# A nanobody against a Dabb family protein

Target, a Dabb family protein from a Euzebyales bacterium: MLWHIVRFRFPPGVDDGDRQALEASLRSLAGRVPTLRFLRVARSLDEPHVTGLLTGFDDAAGLATYRDHPDHLPVASRAGELCREITRLDLVTDDPPDALPPTD

Starting nanobody, numbered sequentially along the chain: QVQLQESGGGLVQAGGSLRLSCAASGSALGKIADGWYRQAPGKQRELVAAIGSKGKTYYANSVKGRFTISRDNAANTVYLQMNSLKPEDTAVYYCNVLVDGGPGIDKFYWGQGTQVTVSS

This is the structural model for those sequences.
């Protein structure tokens, strides 16, 4: 499994409606990107201005399909506009794809 | 550091056309996403158009069929062709880019903005 983990850091004054809309747009990708095996969007426990995205793919080709997907483009652009900082961590593990809960 | 310089704004009558240009320093375009936003007085800034690293495009519903985004990688320039302009298109238009700023970091850069005014 390839895990693509993203931290979205918002400025303290970000409109919460805009933040919630972005989080909803991220969640909507689960039904639209065929290579996306796992997706969760959640806010950080300790950093109130940080939203986390947890995504899983079979391999790097699956991640590339996600990044190049036309529905991802407006979401990535909006995240870039709203966030002070976006950081990512890409990991590979031996976990089989069918060992995970569904992306809903 | 990425620097973006917009040009091509101005005053135009309804039904007219303008072409906005955004020149980027270095090889900043086409990394993740390049785009155009606009902000009208008293309104929130909105994404108008975006183009991805492989040339896939996005348009806001309010501009589909009238606006075209394109990129010339050799010129380090992204364009917004605006046709059939309406008074509602009056706004400051901002160029932006989303780039890979280093290992595990994405960075977003803004231009200064260019005014577009559409008279009735």
């Amino acid at each position: 499994m390839l895990w693509h983990i993203v931290r979205f850091r918002f400025p303290p004054g970000v409109d919460d409606g805009d933040r919630q809309a972005l989080e909803a747009s991220l969640r909507s990708l689960a039904g639209r990107v065929p290579t996306l095996r796992f997706l969760r969007v959640a806010r950080s426990l300790d950093e109130p201005h940080v939203t986390g995205l947890l995504t899983g793919f079979d391999d790097a080709a699956g991640l590339a399909t996600y990044r190049d997907h036309p529905d991802h483009l407006p979401v990535a652009s909006r995240a870039g506009e709203l966030c002070r900082e976006i950081t990512r961590l890409d990991l590979v593990t031996d976990d089989p794809p069918d060992a995970l809960p569904p992306t809903d | 550091q990425v620097q973006l310089q917009e040009s091509g704004g101005g005053l135009v009558q309804a039904g007219g056309s303008l072409r906005l240009s955004c020149a980027a320093s270095g090889s900043a375009l086409g990394k993740i996403a390049d785009g155009w936003y606009r902000q009208a007085p008293g309104k929130q800034r909105e994404l108008v158009a975006a183009i991805g690293s492989k040339g896939k495009t996005y348009y806001a519903n309010s501009v589909k069929g009238r606006f075209t985004i394109s990129r010339d990688n050799a010129a380090n320039t992204v364009y917004l062709q605006m046709n059939s302009l309406k008074p509602e298109d009056t706004a400051v238009y901002y160029c932006n880019v989303l780039v890979d700023g280093g290992p595990g970091i994405d960075k977003f850069y803004w231009g200064q903005g260019t005014q577009v005014t559409v008279s009735s």

All structures and outcomes here are computed predictions, not laboratory measurements.

## 1. S53R/T57I/G104Q/I105M

The first step swaps two residues in each of the binder's CDR2 and CDR3 loops. The starting design has no reliable pose, so the old contacts are unknown. In the presence of these swaps, predicted binding appears diminished. The variant is equally hard to place, leaving the loss unexplained, and the start remains the incumbent, the best design so far.

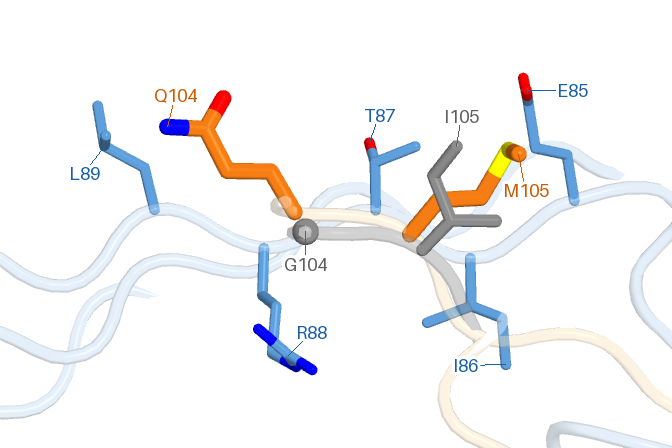
I105M and G104Q beside target E85 to L89, with old side chains gray, new ones orange and target residues blue. The close-ups each come from a single predicted structure, whose polar contacts are dashed; only those that persist from model to model count as bonds in the text.

## 2. K54R/Y58V

Here K54R/Y58V is examined, keeping a positive charge and removing an aromatic ring in CDR2. Modelled binding is essentially unaffected, and the incumbent stays. Neither design docks convincingly, so little is learned about either position.

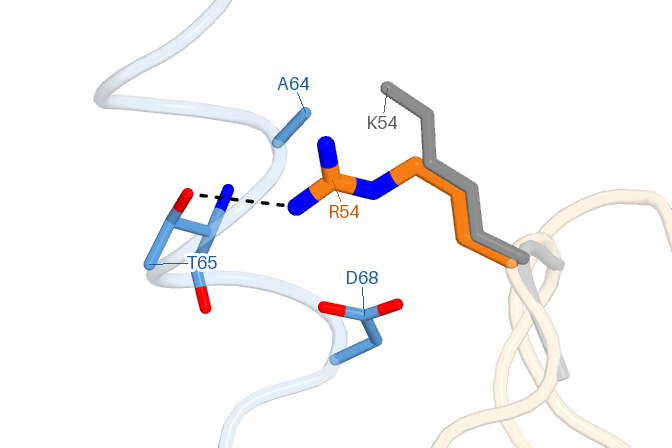
K54R near target A64, T65 and D68, with the old binder laid onto the new pose.

## 3. A33L/K107R

This step enlarges a CDR1 alanine and exchanges one basic CDR3 residue for another, neither with known contacts. With A33L/K107R included, the binder is predicted to outbind the incumbent by far, and replaces it.

A credible pose emerges, with binder L33 against A76 and S77 on a target helix, while binder R107 finds no lasting partner. Leucine's longer nonpolar reach plausibly anchors the complex, though the swaps are not tested separately.

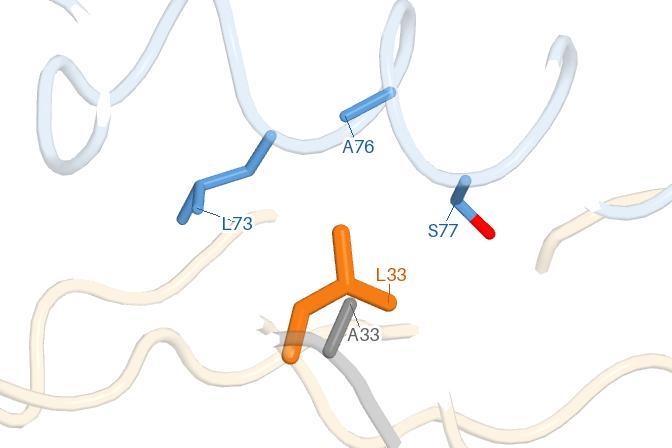
A33L beside target L73, A76 and S77.

## 4. G52R/G102R

Arginine replaces binder G52, which grazes target L73, and binder G102, which grazes target R88. The variant is predicted to associate far less readily than the incumbent and is dropped. Its pose becomes uncertain, perhaps through crowding at position 52 or repulsion from target R88.

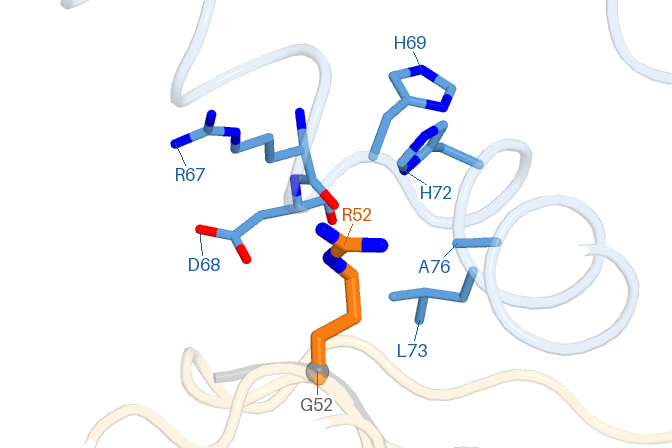
G52R laid onto the earlier pose, near target D68, H72 and L73.

## 5. A50Y/G104P/I105Y/D106E

Binder G104 and D106 form backbone hydrogen bonds with target R88 and I86 respectively, and D106 also makes a salt bridge to that arginine. Binder A50 and I105 make only glancing contact. With all four swapped, predicted binding appears greatly diminished, and the incumbent stands.

No dependable pose remains. Proline lacks an amide hydrogen and restricts the backbone, so it may upset pairing with the target strand, but the other swaps could also contribute.

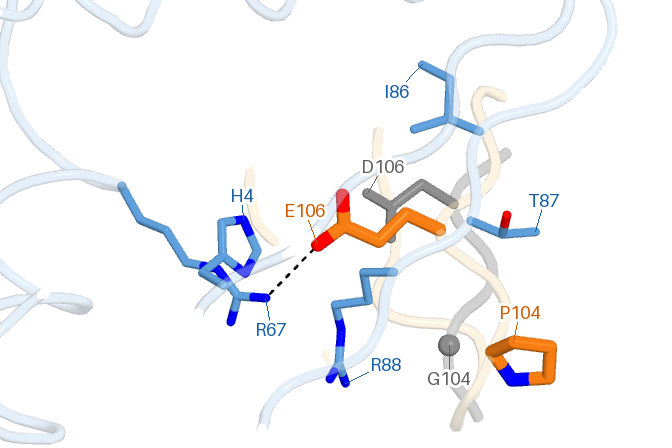
D106E and G104P near target R67, I86, T87 and R88.

## 6. G52S/K54G/D100N/F108M

Here four swaps are examined. Binder G52 brushes target L73, K54 rests on target D68, D100 pairs with target R88, and F108 covers target G80 and E81. Computed binding is enhanced, and the variant becomes the incumbent.

Binder S52 now hydrogen-bonds to target D68 and leans on target L73, M108 extends to target S77, and framework R45 settles against target E81. These gains apparently outweigh the lost salt bridge at position 100 and looser contact at binder positions 54 and 98.

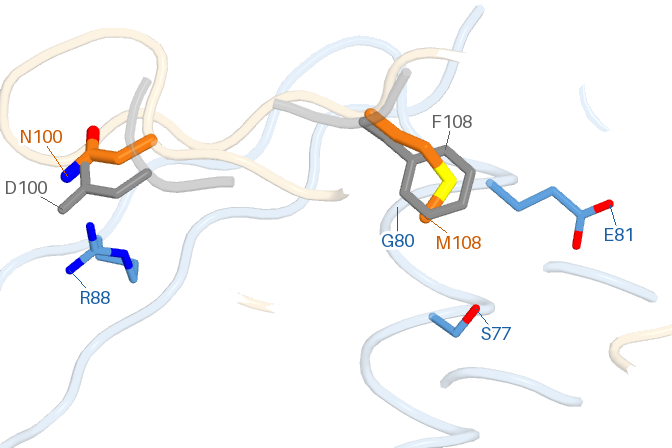
F108M and D100N beside target S77, G80, E81 and R88.

## 7. T57F/L98N/I105L/D106L

Binder T57, L98 and I105 only skim the surface, whereas D106 holds target I86 and R88. As long as these swaps are included, the binder is expected to fall far short of the incumbent, which is kept. The variant cannot be placed reliably. Leucine cannot replace aspartate's salt bridge, which is one possible cause.

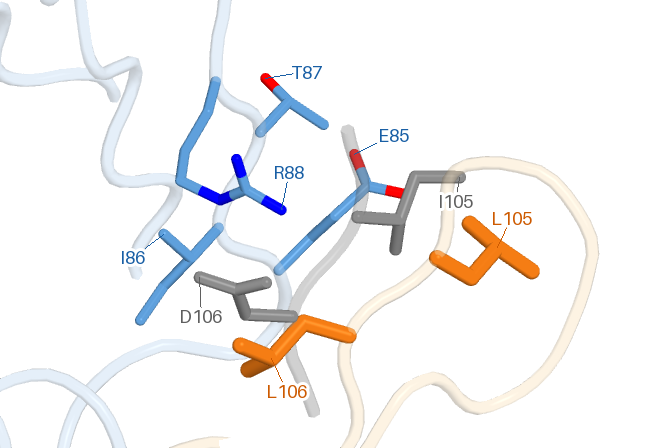
D106L and I105L laid onto the earlier pose, beside target E85 to R88.

## 8. S52M/Y58R

Binder S52 hydrogen-bonds to target D68, and binder Y58 lies across target L73 and P74. The S52M/Y58R variant is predicted to associate far less readily and is set aside. Its pose is unresolved. Methionine lacks the hydroxyl and arginine brings charge to a nonpolar patch, so either could be responsible.

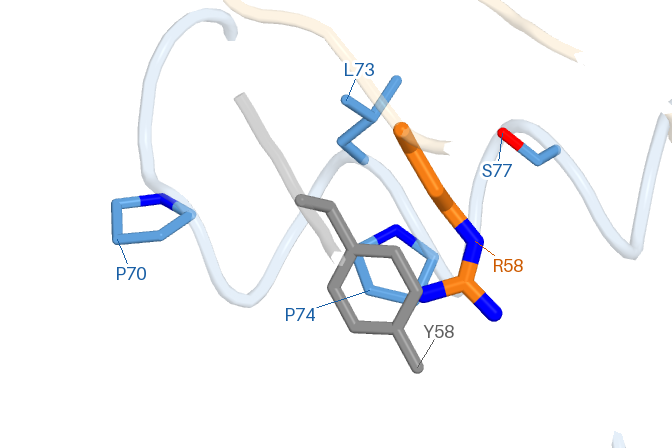
Y58R beside target P70, L73, P74 and S77.

## 9. I105Y/D106E

Binder I105 lightly touches the target strand to which D106 is bonded. In the presence of I105Y/D106E, modelled binding appears sharply diminished, and the incumbent holds.

Binder Y105 meets target T87, E106 forms salt bridges with target R67 and R88, and binder N100 gains a hydrogen bond to the latter. However, the backbone bond and packing with target I86 disappear, suggesting that added side-chain contacts do not compensate for disturbed strand pairing.

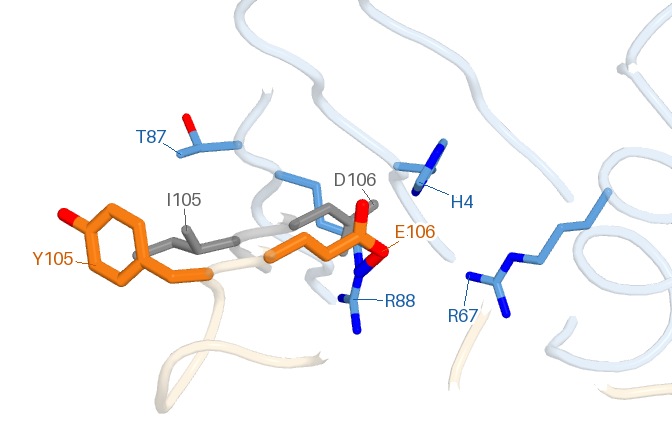
D106E and I105Y near target R67, T87 and R88, with the old binder laid onto the new pose.

## 10. L33M/M108Q

Here two helix contacts are examined: binder L33 on target L73, A76 and S77, and binder M108 on target S77, G80 and E81. Predicted binding is greatly diminished by the swaps, and neither is kept. With no trustworthy pose, one can only suspect that flexible methionine or polar glutamine covers the helix less well.

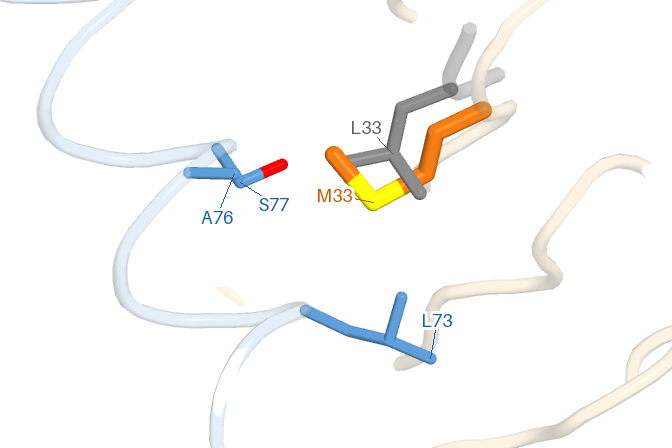
L33M beside target L73, A76 and S77.

## 11. K56G/V99A

Binder K56 rests against target D68, while binder V99 has no consistent target partner. With K56G/V99A included, the binder is expected to outbind the incumbent, and takes its place.

Neither new residue makes much contact. Instead, target D68 gains packing from binder S52 and a hydrogen bond from the G54 backbone. Binder R107 forms a salt bridge with target E85, although M108 leaves target E81. Removing the lysine may let CDR2 close around the aspartate, but V99A could also act indirectly.

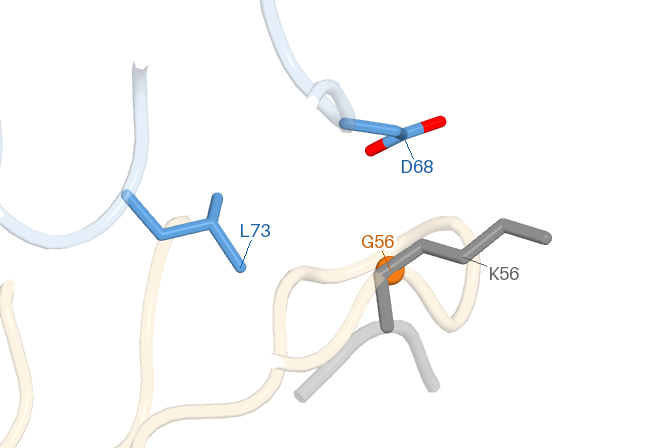
K56G beside target D68 and L73.

## 12. A50Y/T57Y/Y58L/G104E

Binder A50 and T57 graze target L73, Y58 covers target L73 and P74, and G104 bonds to the backbone of target R88. The variant is computed to associate far less readily and is discarded.

The pose shifts. Binder Y37 and L47 gain contacts with target G80 and E81, but L33 loses its helix packing, L58 retains only target P74, and E104 lacks the backbone bond. The added tyrosines may push the binder out of position.

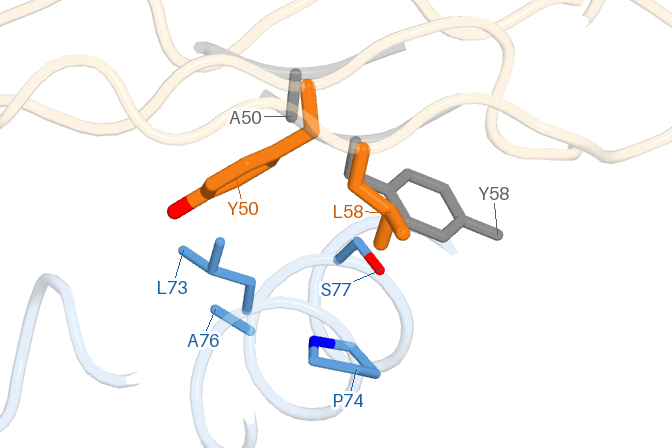
Y58L and A50Y near target L73, P74, A76 and S77, with the old binder laid onto the new pose.

## 13. S52E/D106E

Glutamate replaces binder S52, the partner of target D68, and binder D106, the partner of target I86 and R88. In its presence, predicted binding appears much diminished, and the incumbent remains.

This time E106 preserves the strand contacts. Binder E52, however, puts negative charge beside target D68, and the G54 hydrogen bond is lost. Repulsion is therefore the likelier explanation.

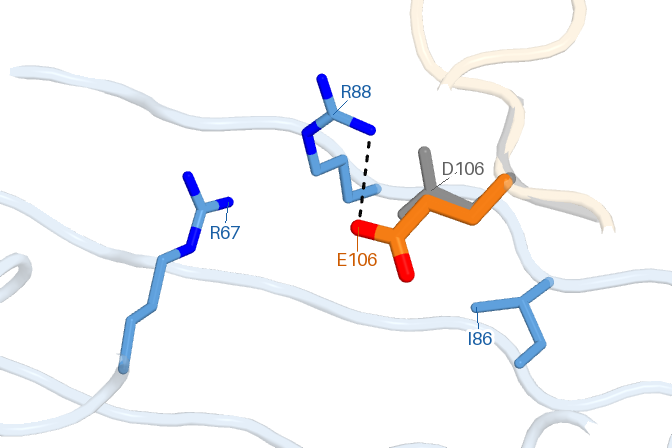
D106E beside target R67, I86 and R88.

## 14. S52V/Y58F/I105V/R107L

This step alters the binder's hydrogen bond to target D68, its ring on target L73 and P74, a faint strand contact and its salt bridge to target E85. Modelled binding is greatly diminished, so the incumbent stays. No clear pose survives. Removing two hydroxyls and a charge may sacrifice useful polar interactions, though their shares cannot be separated.

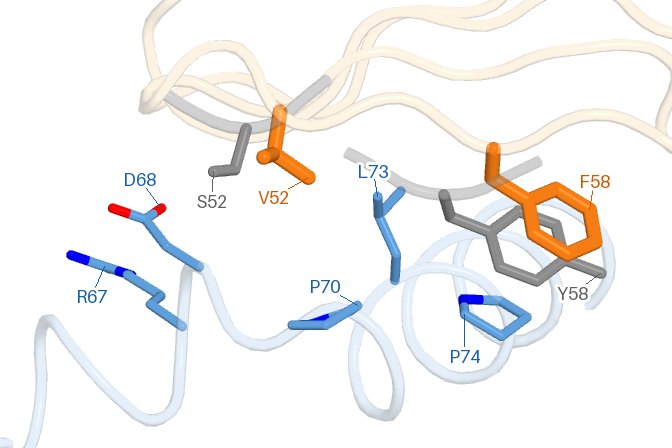
Y58F and S52V near target D68, P70, L73 and P74.

## 15. Y58W/G104L

Binder Y58 sits on target L73 and P74, and binder G104 pairs with the backbone of target R88. As long as Y58W/G104L is included, the binder is predicted to track the incumbent closely, without displacing it.

Tryptophan covers the same patch, while L104 loses the backbone bond and merely brushes the strand. That bond may be dispensable, or the larger ring may offset its loss.

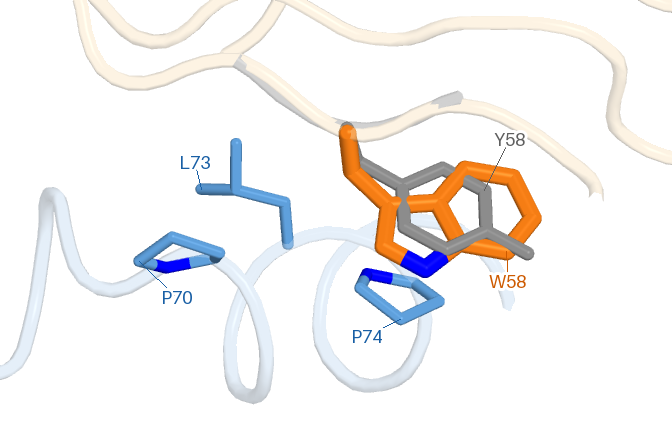
Y58W beside target P70, L73 and P74.

## 16. S52M/G54D

Binder S52 and the G54 backbone both hydrogen-bond to target D68. The S52M/G54D variant is expected to associate far less readily and is not retained. Its placement is uncertain, but removing a donor and adding an acid would plausibly spoil recognition of that aspartate.

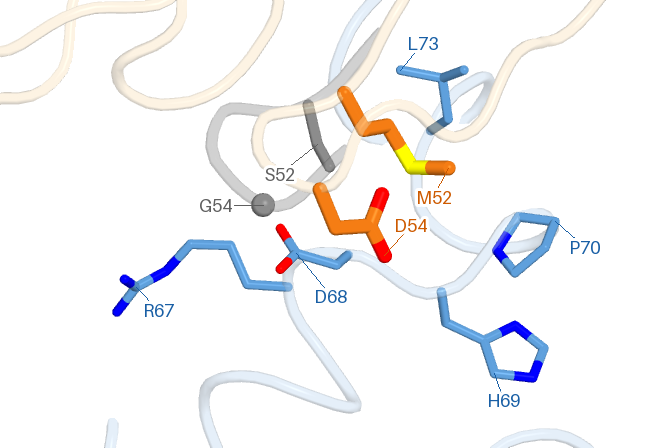
S52M and G54D near target R67 to P70 and L73.

## 17. T57E/Y58R

Binder T57 skims target P70 and L73, beside Y58 on target L73 and P74. In the presence of T57E/Y58R, computed binding appears strongly diminished, and both swaps are dropped.

The binder shifts, with E57 disengaged and R58 keeping only target L73. Binder M108 reaches target I86, but L33 loses its packing on target S77, Y37 its hydrogen bond there, and R45 its salt bridge to target E81. Charges probably suit this nonpolar patch poorly.

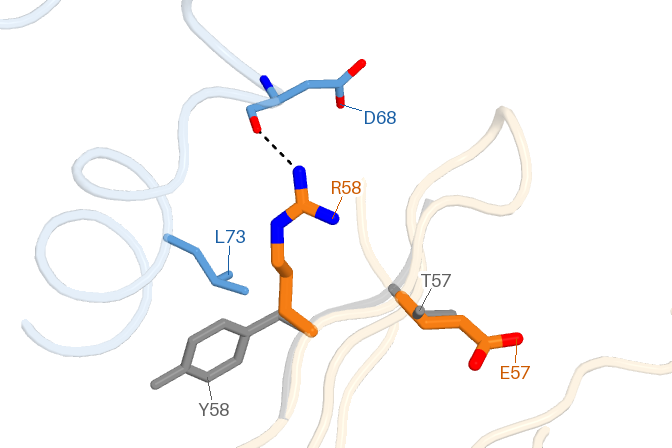
Y58R and T57E near target D68 and L73, with the old binder laid onto the new pose.

## 18. S52N/G54D

Here S52N/G54D is examined, again changing both binder residues bonded to target D68. Predicted binding is greatly diminished, and the incumbent is unchanged. Binder N52 bonds to the backbone of target D68 and touches target L73, while binder D54 brings a like charge close to the aspartate. Repulsion is a likely cause, though G54D is never tested alone.

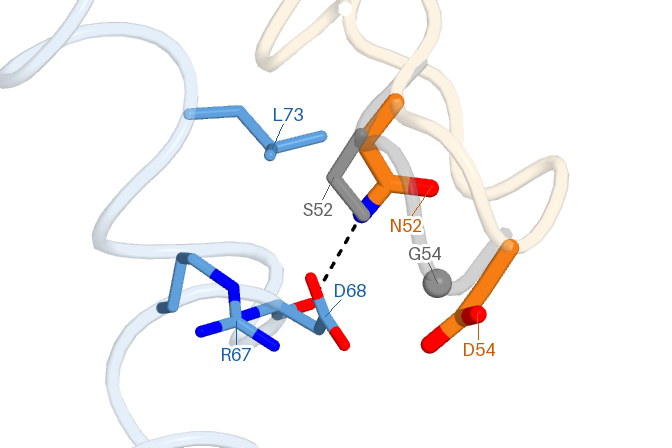
S52N and G54D beside target R67, D68 and L73.

## 19. L33W/D106Y

Binder L33 nestles among target L73, A76 and S77, and binder D106 engages target I86 and R88. With both made aromatic, the binder is predicted to underperform the incumbent by a wide margin and is set aside.

Binder W33 contacts only target S77, perhaps because it is too bulky. Binder Y106 keeps the backbone bond and packing, but offers target R88 a hydrogen bond in place of a salt bridge. Either loss may matter.

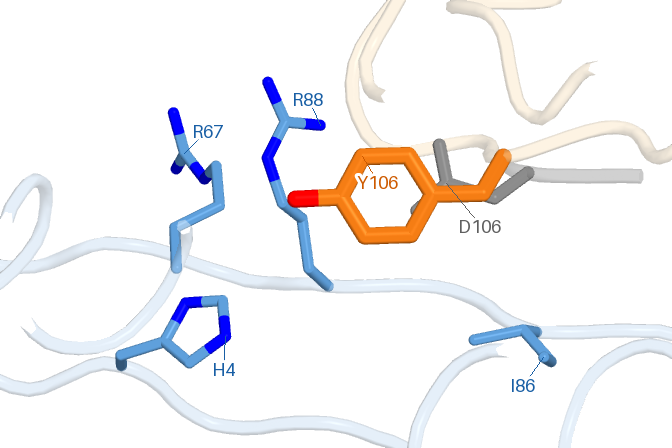
D106Y beside target H4, R67, I86 and R88.

## The resulting design

The best design comes from step 11 and carries A33L/G52S/K54G/K56G/V99A/D100N/K107R/F108M. It is predicted to bind far better than the start, with a confidently modelled interface.

Its sequence: QVQLQESGGGLVQAGGSLRLSCAASGSALGKILDGWYRQAPGKQRELVAAISSGGGTYYANSVKGRFTISRDNAANTVYLQMNSLKPEDTAVYYCNVLANGGPGIDRMYWGQGTQVTVSS

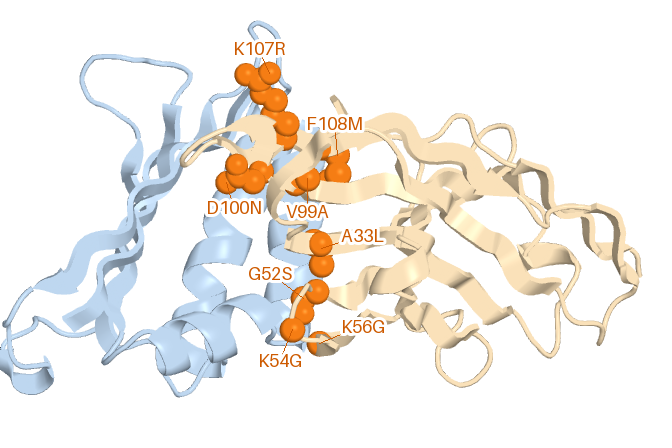
The whole complex, with the target pale blue, the binder pale orange and side chains that differ from the start as orange spheres.

## What the target wants

Along the target's helical surface, the predictions favor fitted nonpolar side chains: leucine at binder position 33, methionine at 108, and tyrosine or tryptophan at 58 over target L73 and P74. The binder's framework completes this face, with Y37 hydrogen-bonded to target S77, L47 on target P74 and S77, and R45 and W110 against target E81.

Around target D68, they favor a small, uncharged donor, serine, at binder position 52, with glycines at 54 and 56. Along the target strand, they favor aspartate at binder position 106, joining the backbone of target I86 and the charge of target R88, and arginine at 107 opposite target E85.

They disfavor acids or bulk at binder positions 52 and 54, charges at 57 and 58, an oversized residue at 33, and loss of the acid at 106. Because every step combines swaps, these preferences for individual positions remain inferences.